Biochemist: An arginine in a target loop hydrogen-bonds to the backbone of this nanobody's CDR3. The target is a DUF2384 domain-containing protein from Verrucomicrobiaceae.

Its sequence: MDHWLEVLRHFGLKASAAAGSSFRQVREAMRLGVPRGAFEQLRADLGVSTEELAEILGIPTRTLARRTERFKPDESERLLRVGSVVAKAADVLEDPVAARRWMTQPKRALGGLTPLRCCDTEIGAREVEALLGRIEHGVFS

The starting nanobody: QVQLQESGGGLVQPGGSLRLSCAASGSTSDILFIGWYRQPPGKQREWVATINSLDRPAYADSVKGRFAISRDNAKNTVYLQMNDLKPEDTAVYYCNAALVARNSWGQGTQVTVSS

The predicted pose of the binder on its target:
């Protein structure tokens, strides 16, 4: 599974043969700013409130209200961080519904936090990815 | 280049229904998200609903369960079915299409919910 293709699909972005790779296309979207719809699709797919997702992305409520079209590059990078982890979860669990539930349920391995909440930092997102790697490899992880 | 034309607005009593249409023309295969925003009187424009290129809808909490977005790809048209309308739904409704580098907006259609 092409990880960046799954990230694009999660945000409703079409793969482009002209871009040469899904990674390049995601990188370009980050530079230009991801559309407001990407935030809303991620929120809907995860089943969380606007306030909760905005908090995880570090976007104040007043700032979010002004993002009617596109996010700034740094905000887009944080959106892509969460989207990347969700895409990894969907790949490992082979079920988008199971991935959504997994991302939003507390884990003892994460000190009682949800995987989604841990994505508020790069370090937390890496820990969630490591946990998914252990699940993917079963007894050896 | 994408051009958007809204229709279907009007005056309706509380509890009523309206169906808005947004006809898209031009480079419609380049659209990533298409949907609806609204601007209530004296307020800032706010997001209402979108549908992505995989036909997955998303809704603002204030309209979830009452509004339904759908797309007819053969007609390049997006619809917003608005049910159980309330006075707070009164606004100019704008169609918006997000492309890679830019957004396109329609001219808006007035929806007024008044007894």
């Amino acid at each position: 599974m092409d990880h960046w293709l799954e990230v694009l699909r999660h945000f409703g972005l079409k793969a482009s043969a002209a871009a040469g790779s899904s990674f390049r296309q995601v990188r370009e979207a980050m530079r230009l700013g991801v559309p407001r719809g990407a935030f809303e699709q991620l929120r809907a797919d995860l089943g969380v409130s606007t306030e909760e997702l905005a908090e995880i992305l570090g976007i104040p409520t007043r700032t979010l209200a002004r993002r009617t079209e596109r996010f700034k590059p740094d905000e887009s990078e944080r959106l892509l961080r969460v989207g990347s982890v969700v895409a990894k979860a969907a790949d490992v669990l082979e079920d988008p519904v199971a991935a959504r539930r997994w991302m939003t349920q507390p884990k003892r391995a994460l000190g009682g936090l949800t995987p989604l909440r841990c994505c508020d930092t790069e370090i937390g997102a890496r820990e969630v990815e490591a946990l998914l790697g252990r699940i993917e490899h079963g007894v050896f992880s | 280049q994408v051009q958007l034309q809204e229709s279907g607005g009007g005056l309706v009593q509380p509890g009523g229904s309206l169906r808005l249409s947004c006809a898209a023309s031009g480079s419609t295969s380049d659209i990533l998200f298409i949907g609806w925003y609204r601007q209530p009187p004296g307020k800032q424009r706010e997001w209402v609903a979108t549908i992505n290129s995989l036909d997955r809808p998303a809704y603002a909490d204030s309209v979830k369960g009452r509004f339904a977005i759908s797309r007819d790809n053969a007609k390049n048209t997006v619809y917003l079915q608005m049910n159980d309308l309330k006075p707070e739904d009164t606004a100019v409704y704008y169609c918006n299409a997000a492309l890679v580098a830019r957004n396109s907006w329609g001219q808006g259609t007035q929806v007024t919910v008044s007894s």

Structural biologist: That is target Arg70, numbering each chain sequentially rather than by an antibody scheme. Every structure and binding effect here is computed, not measured.

Biochemist: What happens to binding in the Asn103Tyr variant?

Structural biologist: It likely goes down sharply. Binder Asn103, in CDR3, rests against target Glu69. With tyrosine, the complex has no reliable model, so I can only infer that the ring is too bulky beside that loop.

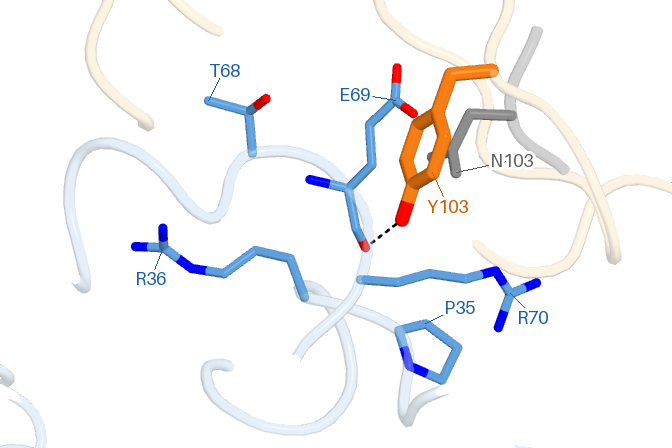
Binder mutation Asn103Tyr near target Thr68, Glu69 and Arg70, with the old side chain gray, the new one orange and target residues blue. Each close-up shows one of several predicted models, with close polar atoms joined by dashes; the text counts only contacts that most of the models share.

Biochemist: Does Asn103Trp represent an improvement?

Structural biologist: No, a large predicted regression. Again no dependable pose emerges. A still bigger ring may be unable to reproduce asparagine's fit against target Glu69.

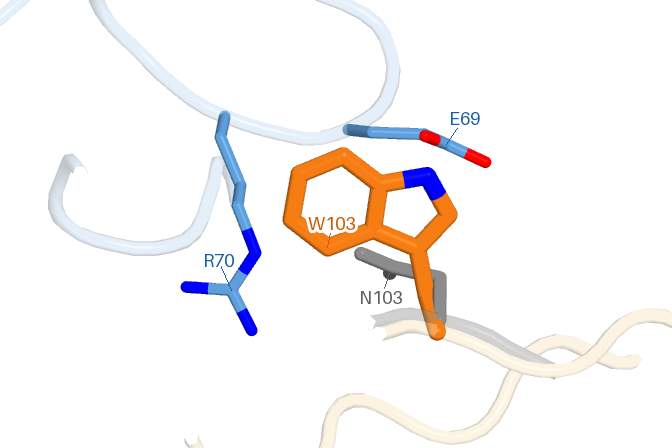
Asn103Trp, laid onto the earlier pose, beside target Glu69 and Arg70.

Biochemist: Would Asn52Tyr hurt the binder's grip?

Structural biologist: Yes, it is expected to weaken it greatly. Binder Asn52, in CDR2, lies against target Gly12 and hydrogen-bonds to target Gln41. The variant's placement is uncertain, but tyrosine plausibly gives up that bond and crowds a close approach to the backbone.

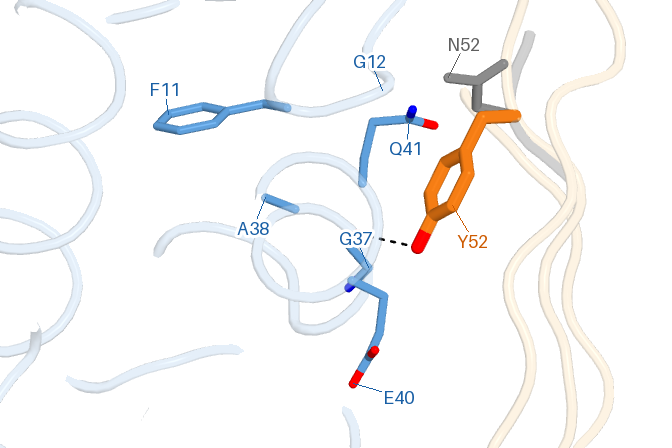
Asn52Tyr near target Gly12, Gly37 and Gln41.

Biochemist: Classify Phe33Tyr with Ala101Met: is binding increased, decreased or unchanged?

Structural biologist: Decreased, by prediction. In CDR1, Phe33 sits against target Phe11, Pro35, Gly37 and Ala38, while Ala101 in CDR3 only grazes target Leu32 and Arg70. A hydroxyl may suit that nonpolar patch poorly, but with paired mutations and no trustworthy pose, I can't assign blame.

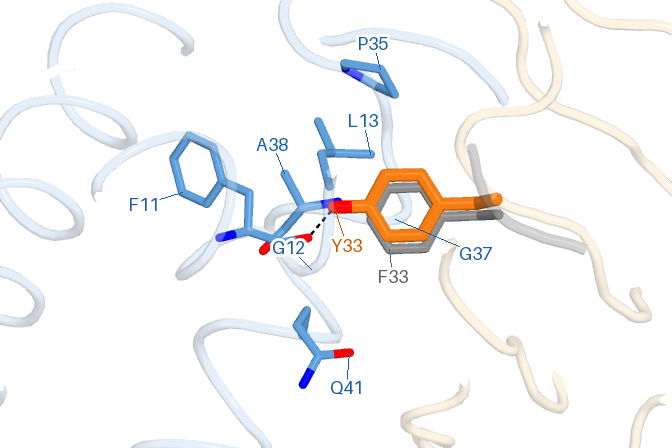
Phe33Tyr among target Phe11, Pro35, Gly37 and Ala38.

Biochemist: Would Arg56Leu outcompete the working design, which is still the starting one?

Structural biologist: No, it would plausibly lose. Arg56, in CDR2, lies near target Arg9, and leucine removes that pairing of like charges. But it only brushes target Gln41, and binder Asp61 loses its salt bridge to target Arg43. Relieving repulsion seemingly isn't enough when the replacement offers so little.

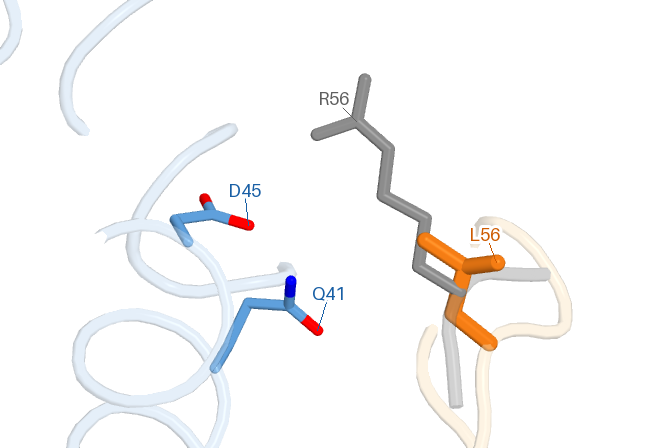
Arg56Leu near target Gln41 and Asp45.

Biochemist: Does Leu54Phe with Ala58Val bind more tightly or more loosely?

Structural biologist: More tightly, in the model. Both are in CDR2. Leu54 leans on target Arg9, whereas phenylalanine lies along the target's Gly12, Leu13 and Lys14 loop. Valine keeps alanine's contact with target Glu40 and adds Gln41 and Ala44 on the same helix. Binder Asn103 also gains a hydrogen bond to target Arg70.

Around target Arg43, binder Tyr59 and Asp61 lose their bonds and binder Lys64 brings a like charge close. Broader packing probably outweighs this, though neither mutation can be credited alone. Both enter the working design.

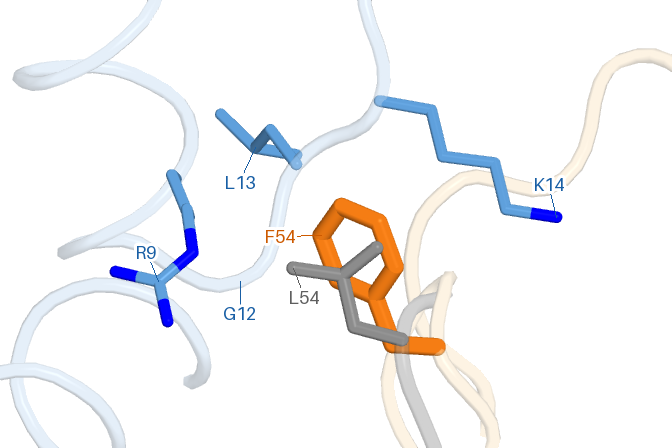
Leu54Phe beside target Arg9, Gly12, Leu13 and Lys14.

Biochemist: On that background, what happens with Asn103Arg?

Structural biologist: Binding likely falls steeply. Asparagine now both touches target Glu69 and hydrogen-bonds to target Arg70. Arginine could in principle pair with the glutamate, but no convincing pose results. Like the rings, it may simply be too large, and it brings positive charge toward Arg70.

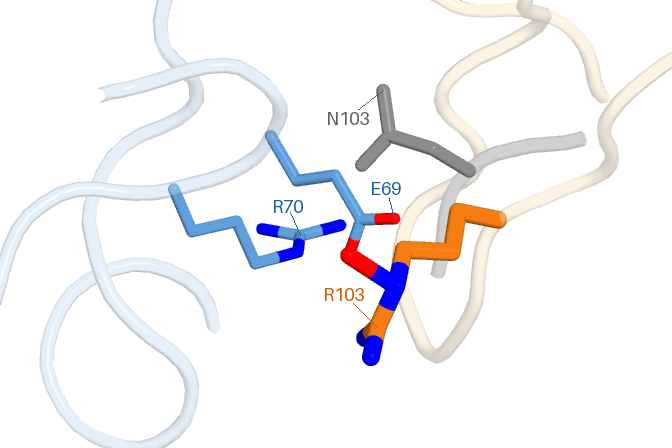
Asn103Arg beside target Glu69 and Arg70.

Biochemist: Is Leu32Ile with Ala101Leu an improvement?

Structural biologist: No, a predicted regression. In CDR1, isoleucine touches target Leu13 just as leucine does, and binder Leu101 turns alanine's glancing contact with target Leu32 into real packing. However, binder Arg102 loses its backbone hydrogen bond to target Arg70. Target Arg9 also gains contact with binder Phe54 but sits near binder Arg56 again. The lost bond and repulsion may outweigh the packing; which mutation causes them is unclear.

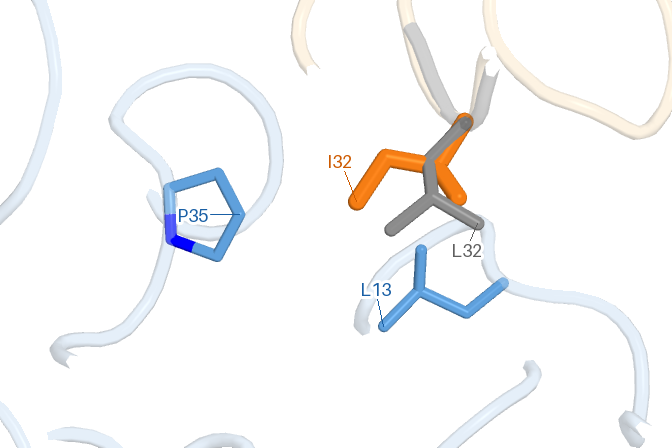
Leu32Ile near target Leu13 and Pro35.

Biochemist: Would Asn52Trp with Ser53Tyr hurt the grip?

Structural biologist: Yes, severely, according to the prediction. Asn52 contacts target Gly12 and Gln41, and its CDR2 neighbor Ser53 touches target Lys14. No credible pose is found with rings in their place. Crowding would fit the Asn52Tyr result, though Ser53Tyr's share is unknown.

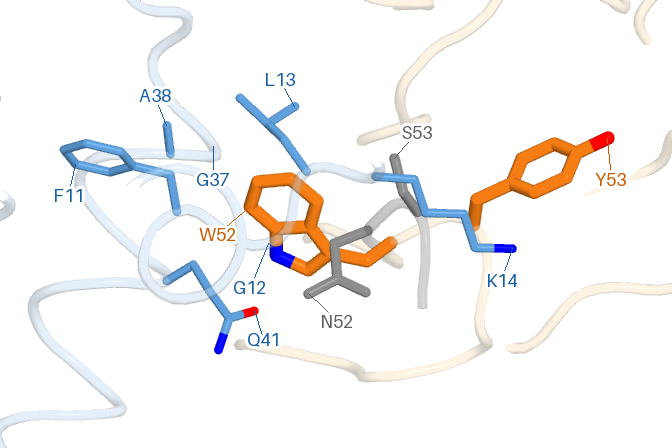
Asn52Trp and Ser53Tyr, laid onto the earlier pose, near target Gly12, Lys14 and Gln41.

Biochemist: How would you classify the effect of Ser53Ala?

Structural biologist: Increased binding, as computed. Alanine rests on target Lys14 just as serine does. Serine's initial hydrogen bond to the backbone of target Gly12 is already absent from the working design, so dropping the hydroxyl may avoid burying an unpaired polar group. Binder Lys64 also no longer sits close to target Arg43. The local contacts alone don't explain the gain. Ala53 is carried forward.

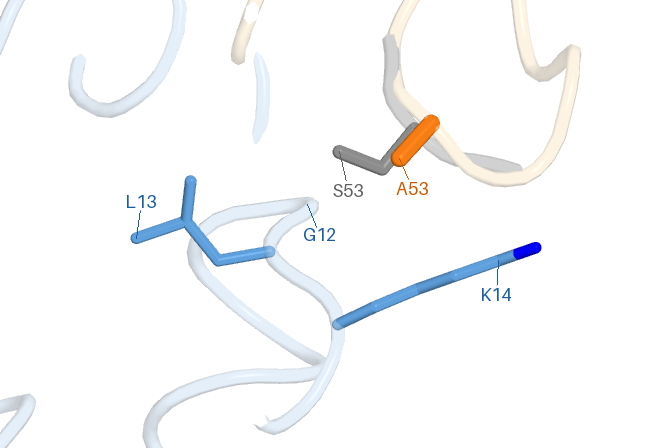
Ser53Ala beside target Gly12, Leu13 and Lys14.

Biochemist: Would Phe33Leu outcompete this working design?

Structural biologist: Yes, plausibly it would. Phe33 now touches target Gly12, Leu13, Gly37 and Ala38, and leucine keeps all but Gly12. Target Lys14 gains a backbone hydrogen bond from binder Ser29 and packing from binder Leu32, while framework Trp47 reaches target Arg36. A smaller hydrophobic side chain seems to let its neighbors settle closer. Leu33 joins the working design.

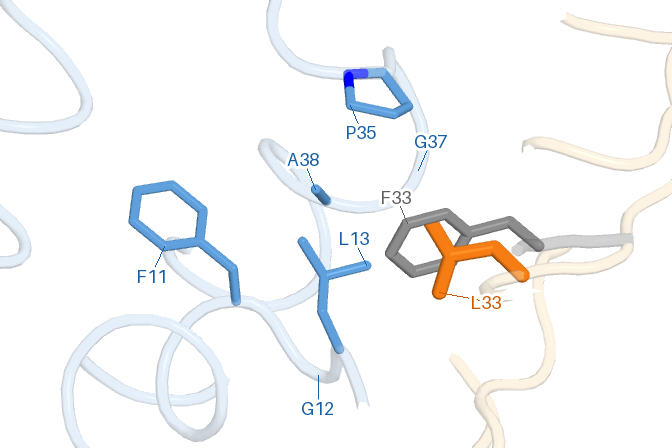
Phe33Leu among target Gly12, Leu13, Gly37 and Ala38.

Biochemist: Does Asn103Gln bind more tightly or more loosely?

Structural biologist: Far more loosely, the model suggests. Glutamine trades asparagine's hydrogen bond to target Arg70 for one to the backbone of target Glu69, and merely rests against Arg70. Framework Tyr37 loses its hydrogen bond and packing with target Thr68, and binder Ser29 its bond to target Lys14. Even an extra methylene appears to shift the binder, consistent with a tight size limit here.

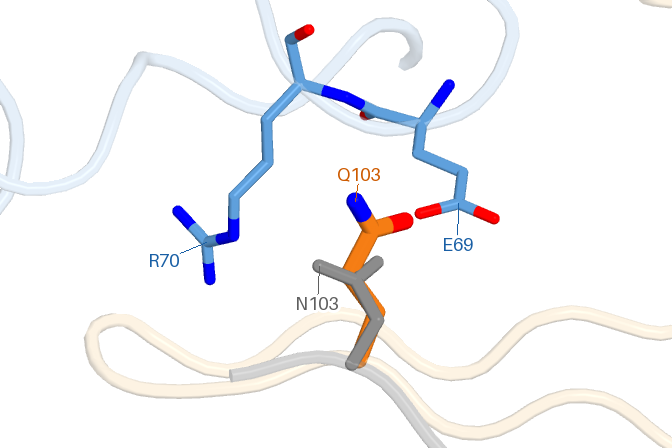
Asn103Gln beside target Glu69 and Arg70.

Biochemist: What happens to binding with Ile31Asp?

Structural biologist: It likely goes down. Ile31, in CDR1, hardly reaches target Lys14, while aspartate packs against it and forms a salt bridge. Binder Leu33 picks up target Gln41, and binder Val100 picks up target Leu13 and Ala29. But binder Ser29 loses its bond to Lys14, and binder Leu32 comes off both Leu13 and Lys14. The salt bridge apparently doesn't repay the disrupted CDR1 fit.

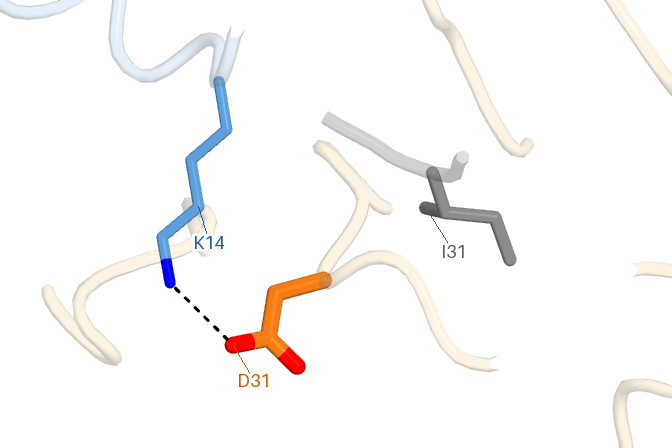
Ile31Asp beside target Lys14, with the old binder laid onto the new pose.

Biochemist: Does Leu33Asn with Val100Trp improve binding?

Structural biologist: No, the prediction is a large regression. Asparagine only skims the nonpolar patch that Leu33 covers. In CDR3, Val100 touches target Gln25 and Glu28 and bonds through its backbone to target Arg70; tryptophan touches target Gln25 and Ala29 and lacks that bond. Binder Ser29 and Leu32 also let go of target Lys14, and binder Asn52 stops packing against target Gln41. Either mutation, or both, could be responsible.

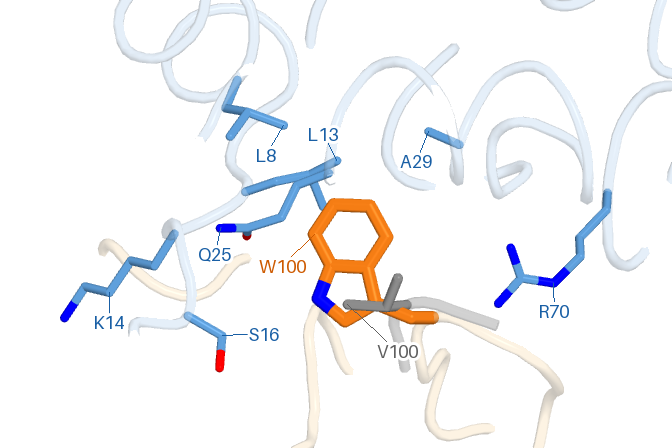
Val100Trp near target Gln25, Ala29 and Arg70.

Biochemist: Would Asn52Met with Arg56Gly hurt the grip?

Structural biologist: Yes, a large loss is expected. Both original residues hydrogen-bond to target Gln41, Arg56 through the backbone, and Arg56 now forms a salt bridge with target Asp45. Methionine lacks the amide, while glycine removes the charge and may loosen CDR2. Without a reliable pose, that remains inference, and the effects can't be separated.

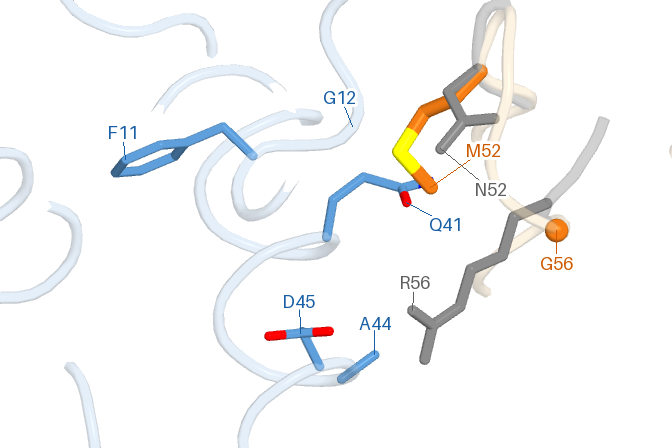
Asn52Met and Arg56Gly, laid onto the earlier pose, near target Gly12, Gln41 and Asp45.

Biochemist: Which design comes out best overall?

Structural biologist: The one carrying Phe33Leu, Ser53Ala, Leu54Phe and Ala58Val. It is predicted to bind far better than the start, with a confidently modelled interface.

Its sequence: QVQLQESGGGLVQPGGSLRLSCAASGSTSDILLIGWYRQPPGKQREWVATINAFDRPVYADSVKGRFAISRDNAKNTVYLQMNDLKPEDTAVYYCNAALVARNSWGQGTQVTVSS

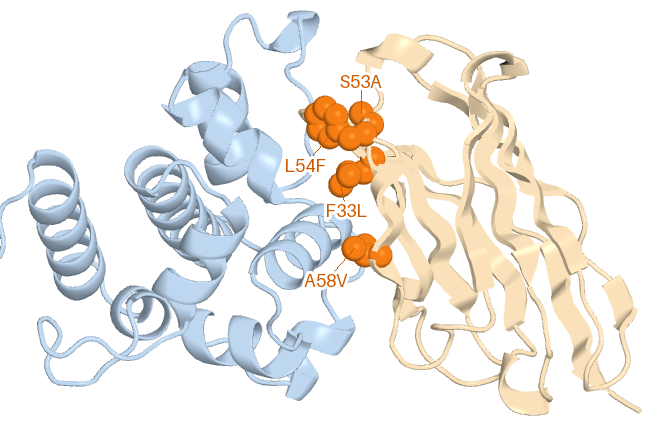
The final complex, with the target pale blue, the binder pale orange and side chains that differ from the start as orange spheres.

Biochemist: So what does this target want from a binder?

Structural biologist: The predictions favor well-fitted hydrophobic side chains in CDR1 and CDR2: leucine at 33 against target Leu13, Gly37 and Ala38, alanine at 53 against target Lys14, and, as a pair, phenylalanine at 54 along the target's Gly12 loop with valine at 58 on target Glu40 and Gln41.

They also favor keeping the polar anchors. Those are binder Asn52 at target Gln41, binder Arg56 at target Asp45, binder Tyr37 at target Thr68, and binder Asn103 with the backbone of 99, 100 and 102 at target Arg70. Avoid larger side chains at 52 and 103, and be wary of new contacts that cost the bonds to Arg70 or pull binder Ser29 and Leu32 off target Lys14.